The target is a MarR family DNA-binding transcriptional regulator from Bacillota.

Target sequence: MKADNTISKISRIKEYTNKLIVEELINRGYNGLAPSHGDIIAALLKKGEMTKTEISNSICRDRSTVTVLVRKLNELGYLSTRTNEEDSRYSMVFLTEKGKELKEDFIEISEKLYSIQYIGMTEEQIKSFKDGLEMVYDNFKKNNL

Starting minibinder sequence: NDVIWQYLMLMEEMSEDLLNIFEAYGGEYFSDEEKEELKDTIKEILKLLESGDYSEKTPELVKKFDKFLDKAYDALDEN

The predicted pose of the binder on its target:
């Protein structure tokens, strides 16, 4: 019975972490930022500019959701778009200077999550958990379910 | 209102998992009426995220979604 609810436990952990991320963003004065915005910002910091399709694949959210997320960041001044020169149907998305300044806040929030996530675990237990999680992830990835 | 948007988006990010829990625990824990109400709630959240046309009743929608979350995870804890 308890082994059967592993995926449900992961979903519950996701709920807790998403709520904590939003609470931390609000406490830091960042209204309108959602957990998936952290993933978009990280991807743009790494790649510089991306199409919405590239963002969709990178953060594993559908294109319509990415459009909503990107529009909010644009309205708040954290990113801009411009026409893709190779194909005008595909706008490129990139961070503004204001958007790049969010990096440290998201790192600090991430560090807070880490400090809670592993309370009471030894280094060996943490390693075993991470290794096991990676194996489970790889099993589903290989089976294209 | 950016804070309202923020909470609606938070709920959208949890909606697929919540639907999966409702599907998995079927009529034992959730009536067909509750399942339809959850689906309708998620659809309204998506409309508001796209439109931004919030009303004084939008916080009630957020509270309704939270109730579904609590019920779903209470059912998980019982099994």
């Amino acid at each position: 019975m308890k082994a059967d609810n592993t995926i449900s436990k992961i979903s519950r952990i996701k709920e807790y972490t998403n709520k904590l991320i939003v609470e931390e963003l609000i406490n830091r004065g960042y209204n309108g930022l959602a957990p998936s915005h952290g993933d978009i910002i990280a991807a743009l910091l790494k790649k510089g500019e991306m199409t919405k399709t590239e963002i969709s694949n990178s953060i594993c959210r559908d294109r319509s959701t990415v459009t909503v997320l990107v529009r909010k960041l644009n309205e708040l001044g954290y990113l801009s778009t411009r026409t893709n020169e190779e194909d005008s149907r595909y706008s490129m998305v990139f961070l503004t200077e204001k958007g790049k300044e969010l990096k440290e806040d998201f790192i600090e929030i991430s560090e807070k999550l880490y400090s809670i996530q592993y309370i009471g675990m030894t280094e060996e237990q943490i390693k075993s958990f991470k290794d096991g999680l990676e194996m489970v992830y790889d099993n589903f990835k290989k089976n294209n379910l | 209102n950016d804070v309202i948007w923020q909470y609606l988006m938070l709920m959208e990010e949890m909606s697929e998992d919540l639907l999966n829990i409702f599907e998995a625990y079927g009529g034992e824990y959730f009536s067909d009426e509750e399942k339809e109400e959850l689906k309708d709630t998620i659809k309204e959240i998506l409309k508001l995220l796209e439109s931004g046309d919030y009303s004084e009743k939008t916080p009630e929608l957020v509270k309704k979604f939270d109730k579904f979350l609590d019920k779903a995870y209470d059912a998980l804890d019982e099994n």

All structures and outcomes here are computed predictions, and none has been confirmed by experiment.

Problem 1. How does the starting binder respond to Q6→Y + D17→T + E50→Q?

Solution. It becomes far less likely to bind, by the model, so the start remains the current lead. Binder Q6, on helix 1, hydrogen-bonds to the backbone of the target loop at Y30, G32 and L33, a pattern tyrosine probably cannot reproduce. Threonine also lacks the charge that pairs binder D17 with target K14. The mutant has no reliable placement, and no single change can be blamed.

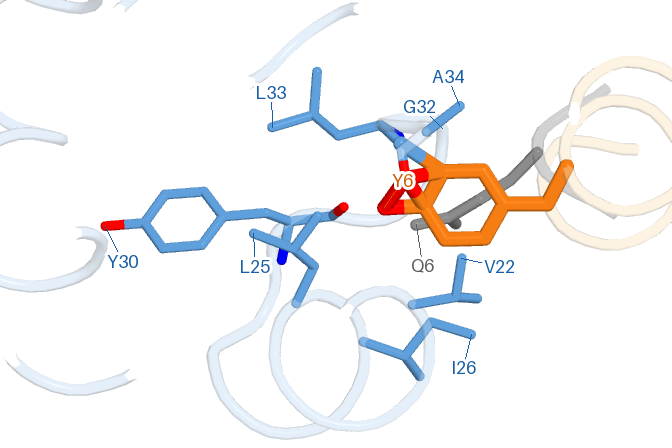
Binder Q6→Y beside target Y30, G32 and L33, with the old side chain gray, the new one orange and target residues blue. In every panel, a dashed line is a polar contact in that particular model; the text counts only contacts that most of the models share.

Problem 2. What follows from L49→A + D66→T + L76→F, on binder helices 2 and 3?

Solution. The modelled interaction gets much weaker, and the changes are dropped. Binder L49 and D66 only graze the target, while L76 rests against target S8. Phenylalanine may be too bulky there, or alanine may loosen the binder's own packing, but the mutant's position is too uncertain to tell.

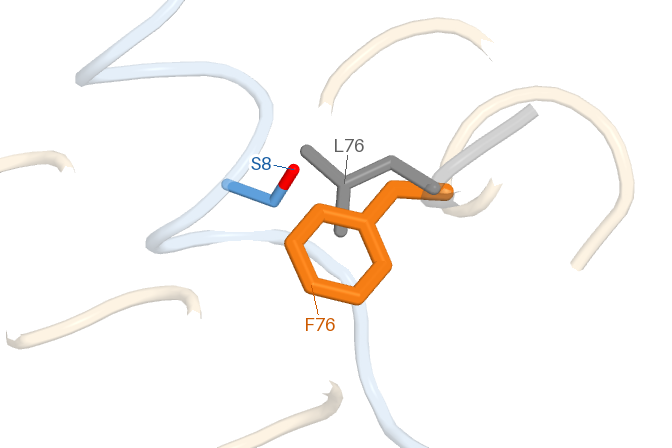
Binder L76→F next to target S8.

Problem 3. Does the binder gain from M9→F + L69→F + Y73→E?

Solution. No, predicted binding becomes far less likely, and the current lead stands. Binder M9 lies against target A34 and L69, where a rigid ring may fit worse than a flexible chain. Binder L69 and Y73 both touch target E15, so a glutamate at 73 could bring two negative charges together. These are inferences, since the model cannot place the mutant with confidence.

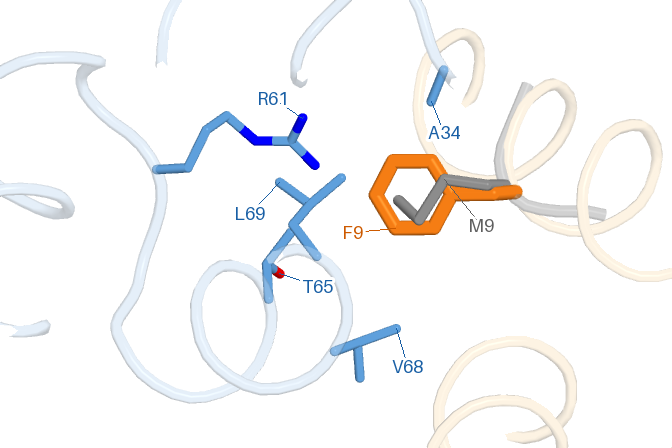
Binder M9→F among target A34, T65, V68 and L69.

Problem 4. How does the binder fare with M9→Q + E12→Q + Y73→E?

Solution. This mutant is also far less likely to bind, by the model, and is set aside. No dependable complex emerges. Glutamine makes binder position 9 polar at a hydrophobic contact, and at 12 it removes the charge that pairs with target R61. Y73→E recurs, which casts suspicion on it without isolating it.

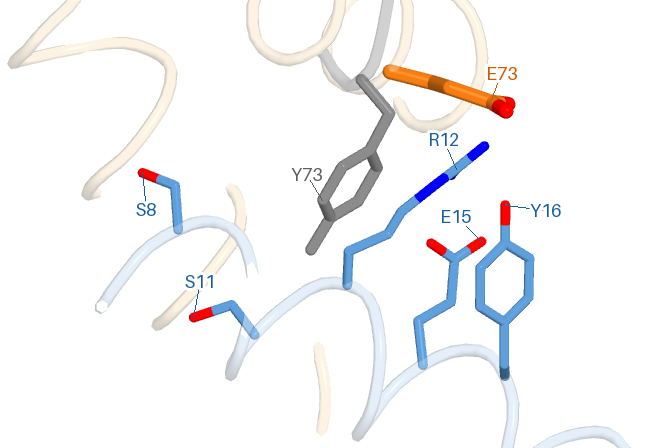
Binder Y73→E, laid onto the earlier design's pose, near target S11, R12 and E15.

Problem 5. What is the effect of W5→T + Y7→F + L10→Y, all on binder helix 1?

Solution. The modelled interaction weakens sharply, so nothing carries forward. Binder W5 spreads over target G32, H37, V68 and K72, a surface threonine is probably too small to cover. Tyrosine at binder position 10 may also crowd target N18, K19 and V22. The mutant's own contacts cannot be assigned reliably.

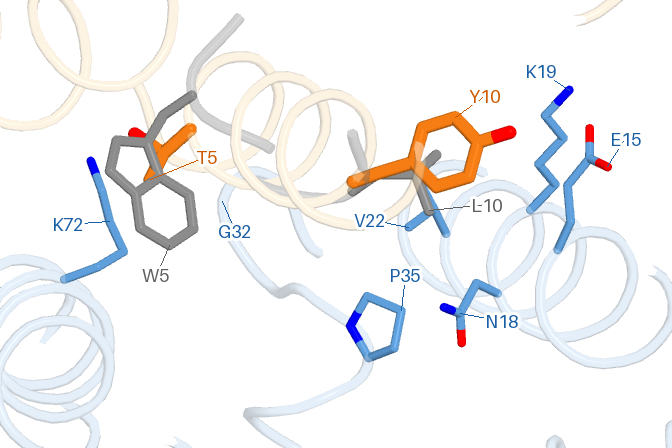
Binder L10→Y and W5→T, laid onto the earlier design's pose, with target N18, V22, G32 and K72.

Problem 6. Where does W5→Y + E23→K + S55→D leave the binder?

Solution. It is much less likely to bind, by the model, and the start keeps the lead. Binder E23 and S55 have no lasting target contact, leaving W5→Y as the only change directly at the interface. Tyrosine's hydroxyl may suit that site poorly, but indirect effects of the other changes remain possible, and the mutant finds no convincing binding position.

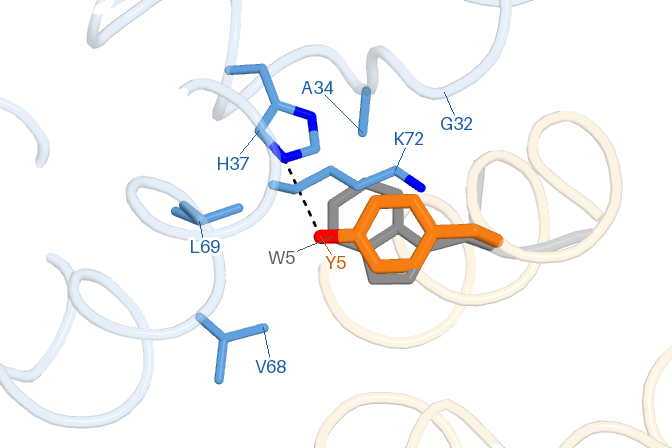
Binder W5→Y amid target G32, H37, V68 and K72.

Problem 7. What does L76→V, on binder helix 3, do by itself?

Solution. The modelled interaction gets stronger, and this mutant becomes the current lead. Valine touches target S8 as leucine does, while neighbouring binder D77 gains a salt bridge with target R12. The shorter side chain plausibly lets this end of the helix settle where those opposite charges can meet.

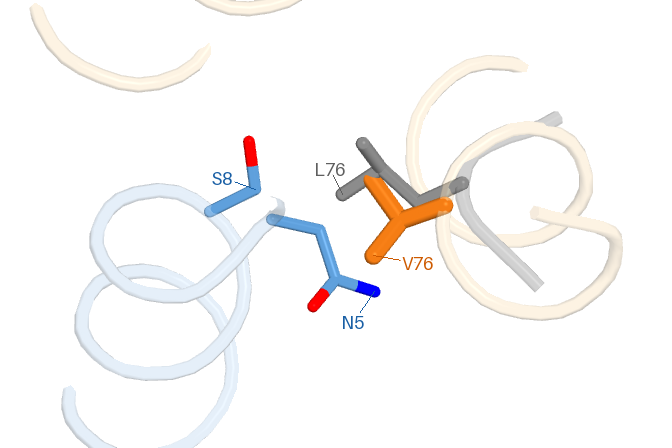
Binder L76→V beside target N5 and S8.

Problem 8. With V76 in place, how does the binder take W5→F + L69→K + Y73→F?

Solution. It is more likely to bind, by the model, and all three changes join the current lead. Binder F5 keeps the contacts with target H37, V68 and K72. Binder K69 adds a salt bridge to target E15, despite lying near the like charge of target K19. Binder F73 gives up the hydrogen bond to the backbone of target S11 but still covers S11, R12 and E15.

Helix 1 contacts also shift: binder L10 trades target K19 for P35, binder E13 and M14 reach target K14, and binder Y7 leaves target I26. The new charge pair is an attractive explanation, but the changes share the credit.

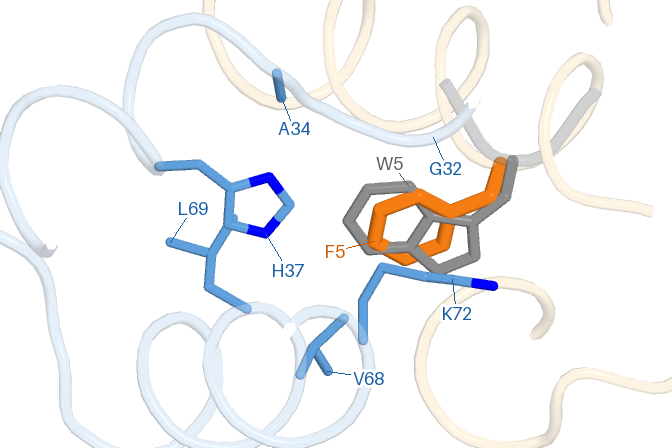
Binder W5→F with target H37, V68 and K72.

Problem 9. What comes of F5→I + M14→N + K69→N in the binder?

Solution. A far weaker modelled interaction results, and the current lead is unchanged. Isoleucine removes the ring at binder position 5. Asparagine shortens the side chain at 14, which lies along target K14 and E15, and at 69 it cannot form the salt bridge to target E15. Any of these losses could explain why the mutant has no well-defined placement.

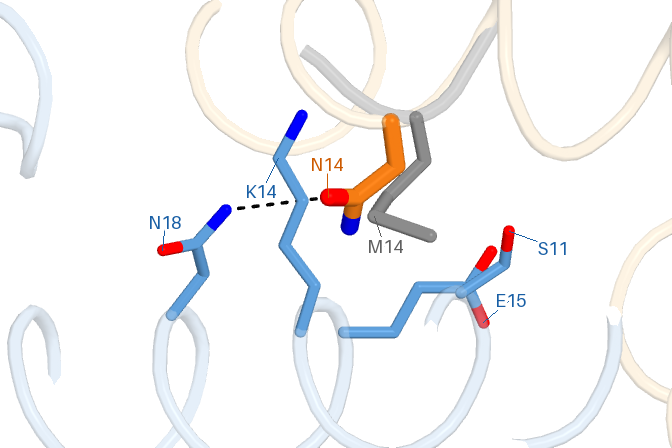
Binder M14→N near target K14, E15 and N18.

Problem 10. Is the binder helped or hindered by L10→S + E50→L + V76→W?

Solution. The model rates it far less likely to bind, and the mutant is discarded. Binder S10 loses leucine's contacts with target N18, V22 and P35, and binder D17 loses a hydrogen bond to target S11. Binder L50, W76 and F5 do pick up target V68, N5 and G32, respectively. These additions may not repay the gap at position 10, or tryptophan may itself be too large.

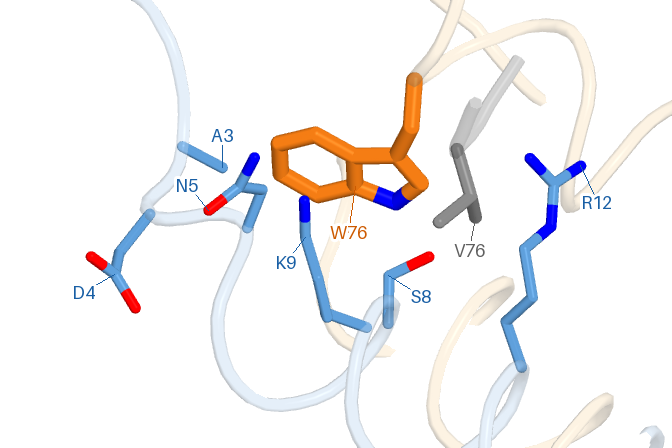
Binder V76→W alongside target N5, S8 and R12.

Problem 11. What happens with M11→A + A24→K + A75→V, on binder helices 1 and 3?

Solution. The modelled interaction strengthens, making this mutant the current lead. None of the replaced residues has a steady target contact, but the longer binder K24 now hydrogen-bonds to the backbone of target D4, and binder F5 gains contact with target G32. Binder A11 and V75 stay off the interface, though they could act through the fold. Which change matters most is unresolved.

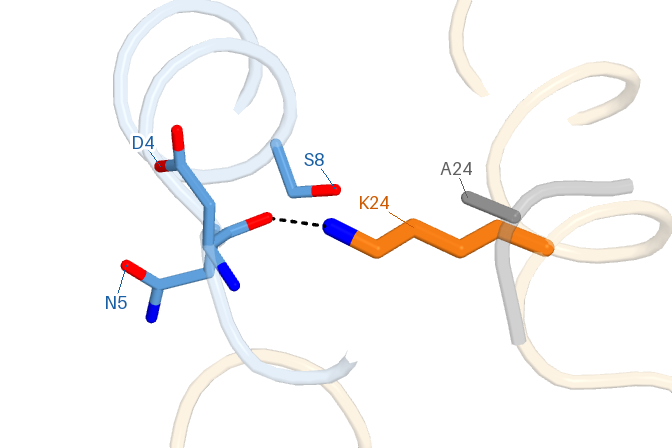
Binder A24→K near target D4, N5 and S8.

Problem 12. How does the single binder change M9→E turn out?

Solution. Binding becomes far less likely, by the model, so methionine stays. Binder M9 meets the nonpolar side chains of target A34 and L69, whereas the mutant cannot be positioned reliably. Burying a carboxylate there probably strips away its water without adequate compensation. Here the loss belongs to one change.

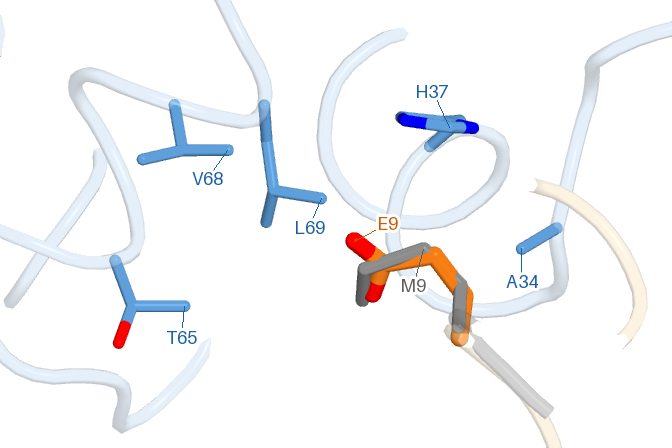
Binder M9→E among target A34, H37, V68 and L69.

Problem 13. What does the model make of F5→K + E50→L + F73→D in the binder?

Solution. It predicts a much weaker interaction, and the current lead holds. Both interface rings become charged residues: binder K5 would sit near target K72, and binder D73 near target E15. Lost packing and like-charge repulsion are reasonable suspects, although there is no trustworthy mutant complex to check.

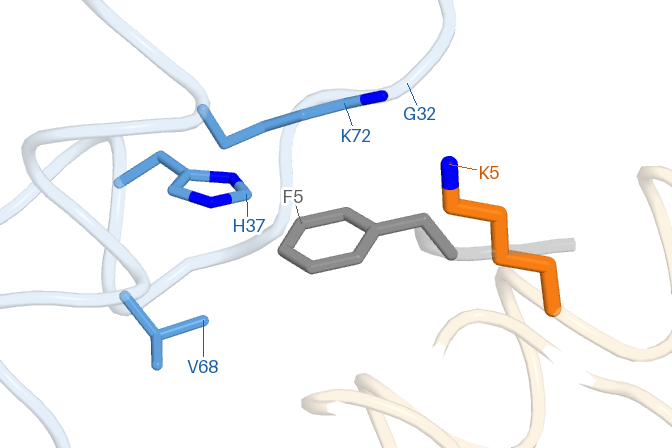
Binder F5→K facing target G32, H37, V68 and K72.

Problem 14. What is the result of I21→L, on binder helix 1?

Solution. The modelled interaction stays about the same, and I21 is retained. Leucine turns a glancing contact with target S8 into a fuller one, and binder K24 gains a hydrogen bond to that serine. Extra contacts at this edge apparently add little.

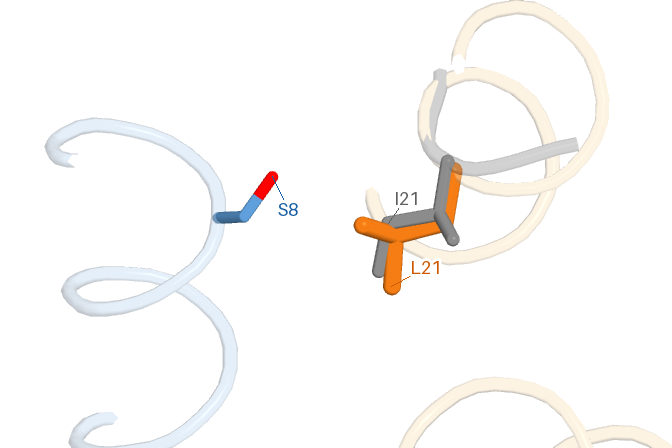
Binder I21→L next to target S8.

Problem 15. How does K69→L + F73→Y + D77→E, on binder helix 3, compare with the current lead?

Solution. It is far less likely to bind, by the model, and is not kept. Binder L69 still touches target E15 but loses the salt bridge, while binder E77 only brushes target R12, despite keeping aspartate's charge. Binder Y73 recovers its hydrogen bond to the backbone of target S11, and binder E13 pairs with target R61, without making up the difference. This suggests that the helix 3 salt bridges matter, though neither is tested alone.

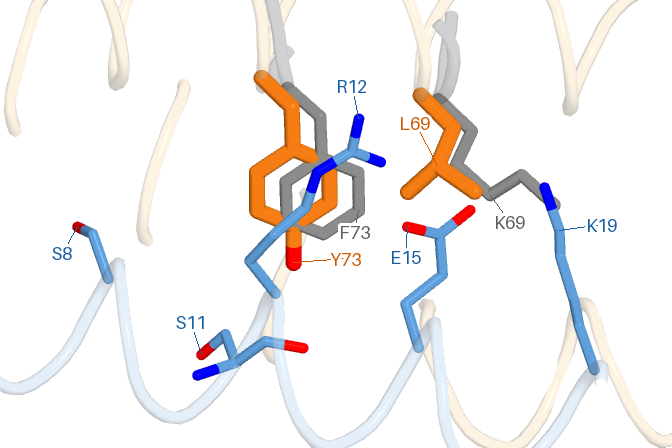
Binder F73→Y and K69→L with target S11, R12, E15 and K19.

Problem 16. What does the charge reversal K24→E do to the binder?

Solution. Predicted binding is essentially unchanged, and K24 remains. The hydrogen bond to the backbone of target D4 gives way to one with target S8. This position seems to accept either charge, perhaps because each side chain finds a polar partner.

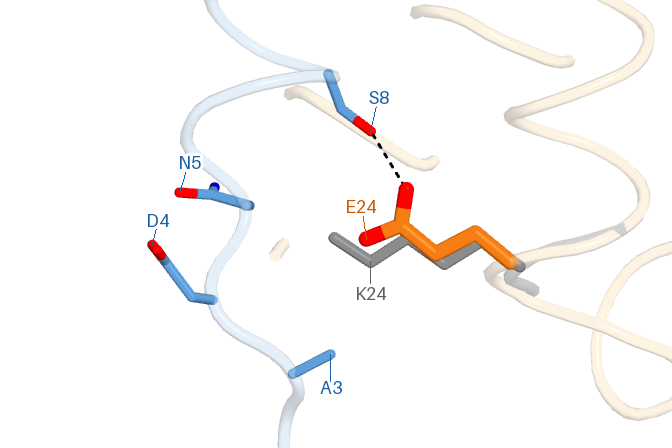
Binder K24→E near target D4 and S8.

Problem 17. How does a binder carrying F5→D + F73→Q + V76→Y perform?

Solution. Its modelled interaction is much weaker, leaving the current lead in place. Polar side chains replace the binder rings that lie against target V68 and R12, and a large ring replaces valine beside target S8. Poorer packing is a likely cause, but the mutant's placement is too doubtful to confirm it.

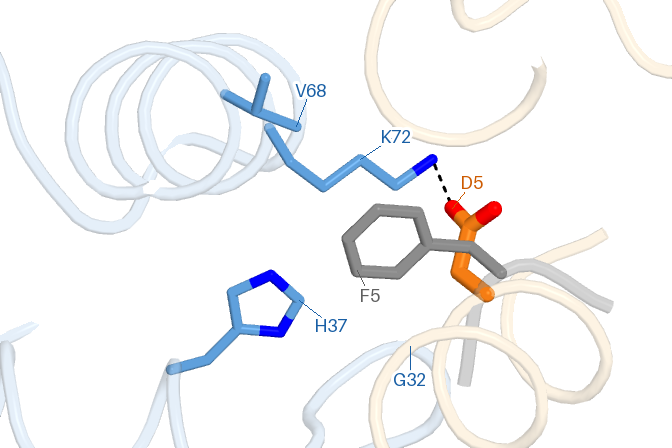
Binder F5→D amid target G32, H37, V68 and K72.

The best design overall is the mutant from Problem 11, which carries W5→F + M11→A + A24→K + L69→K + Y73→F + A75→V + L76→V. By the model, it is far more likely to bind than the start.

Final sequence: NDVIFQYLMLAEEMSEDLLNIFEKYGGEYFSDEEKEELKDTIKEILKLLESGDYSEKTPELVKKFDKFKDKAFDVVDEN

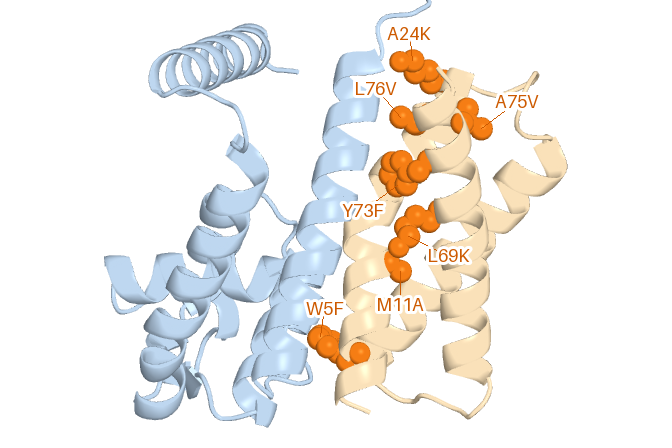
The final complex, with the target pale blue, the binder pale orange and side chains that differ from the start as orange spheres.

For this target, the predictions favor a binder whose helix 1 combines hydrophobic packing with well-placed polar groups. Phenylalanine at 5 meets target H37, V68 and K72, methionine at 9 meets target A34 and L69, and leucine at 10 meets target V22 and P35. Around them, binder Q6 hydrogen-bonds to the target loop backbone and binder E13 to target S36, while binder E12 and D17 pair with target R61 and K14.

On binder helix 3, they favor lysine at 69 opposite target E15, phenylalanine at 73, a compact valine at 76 and aspartate at 77 opposite target R12. Binder positions 21 and 24 tolerate the alternatives tried.

The clearest thing to avoid is a negative charge at binder position 9. On the less direct evidence of combined changes, the predictions also disfavor tyrosine or nonaromatic residues at 5, replacing Q6 or L10, acids or glutamine at 73, large rings at 76, and giving up the helix 3 salt bridges.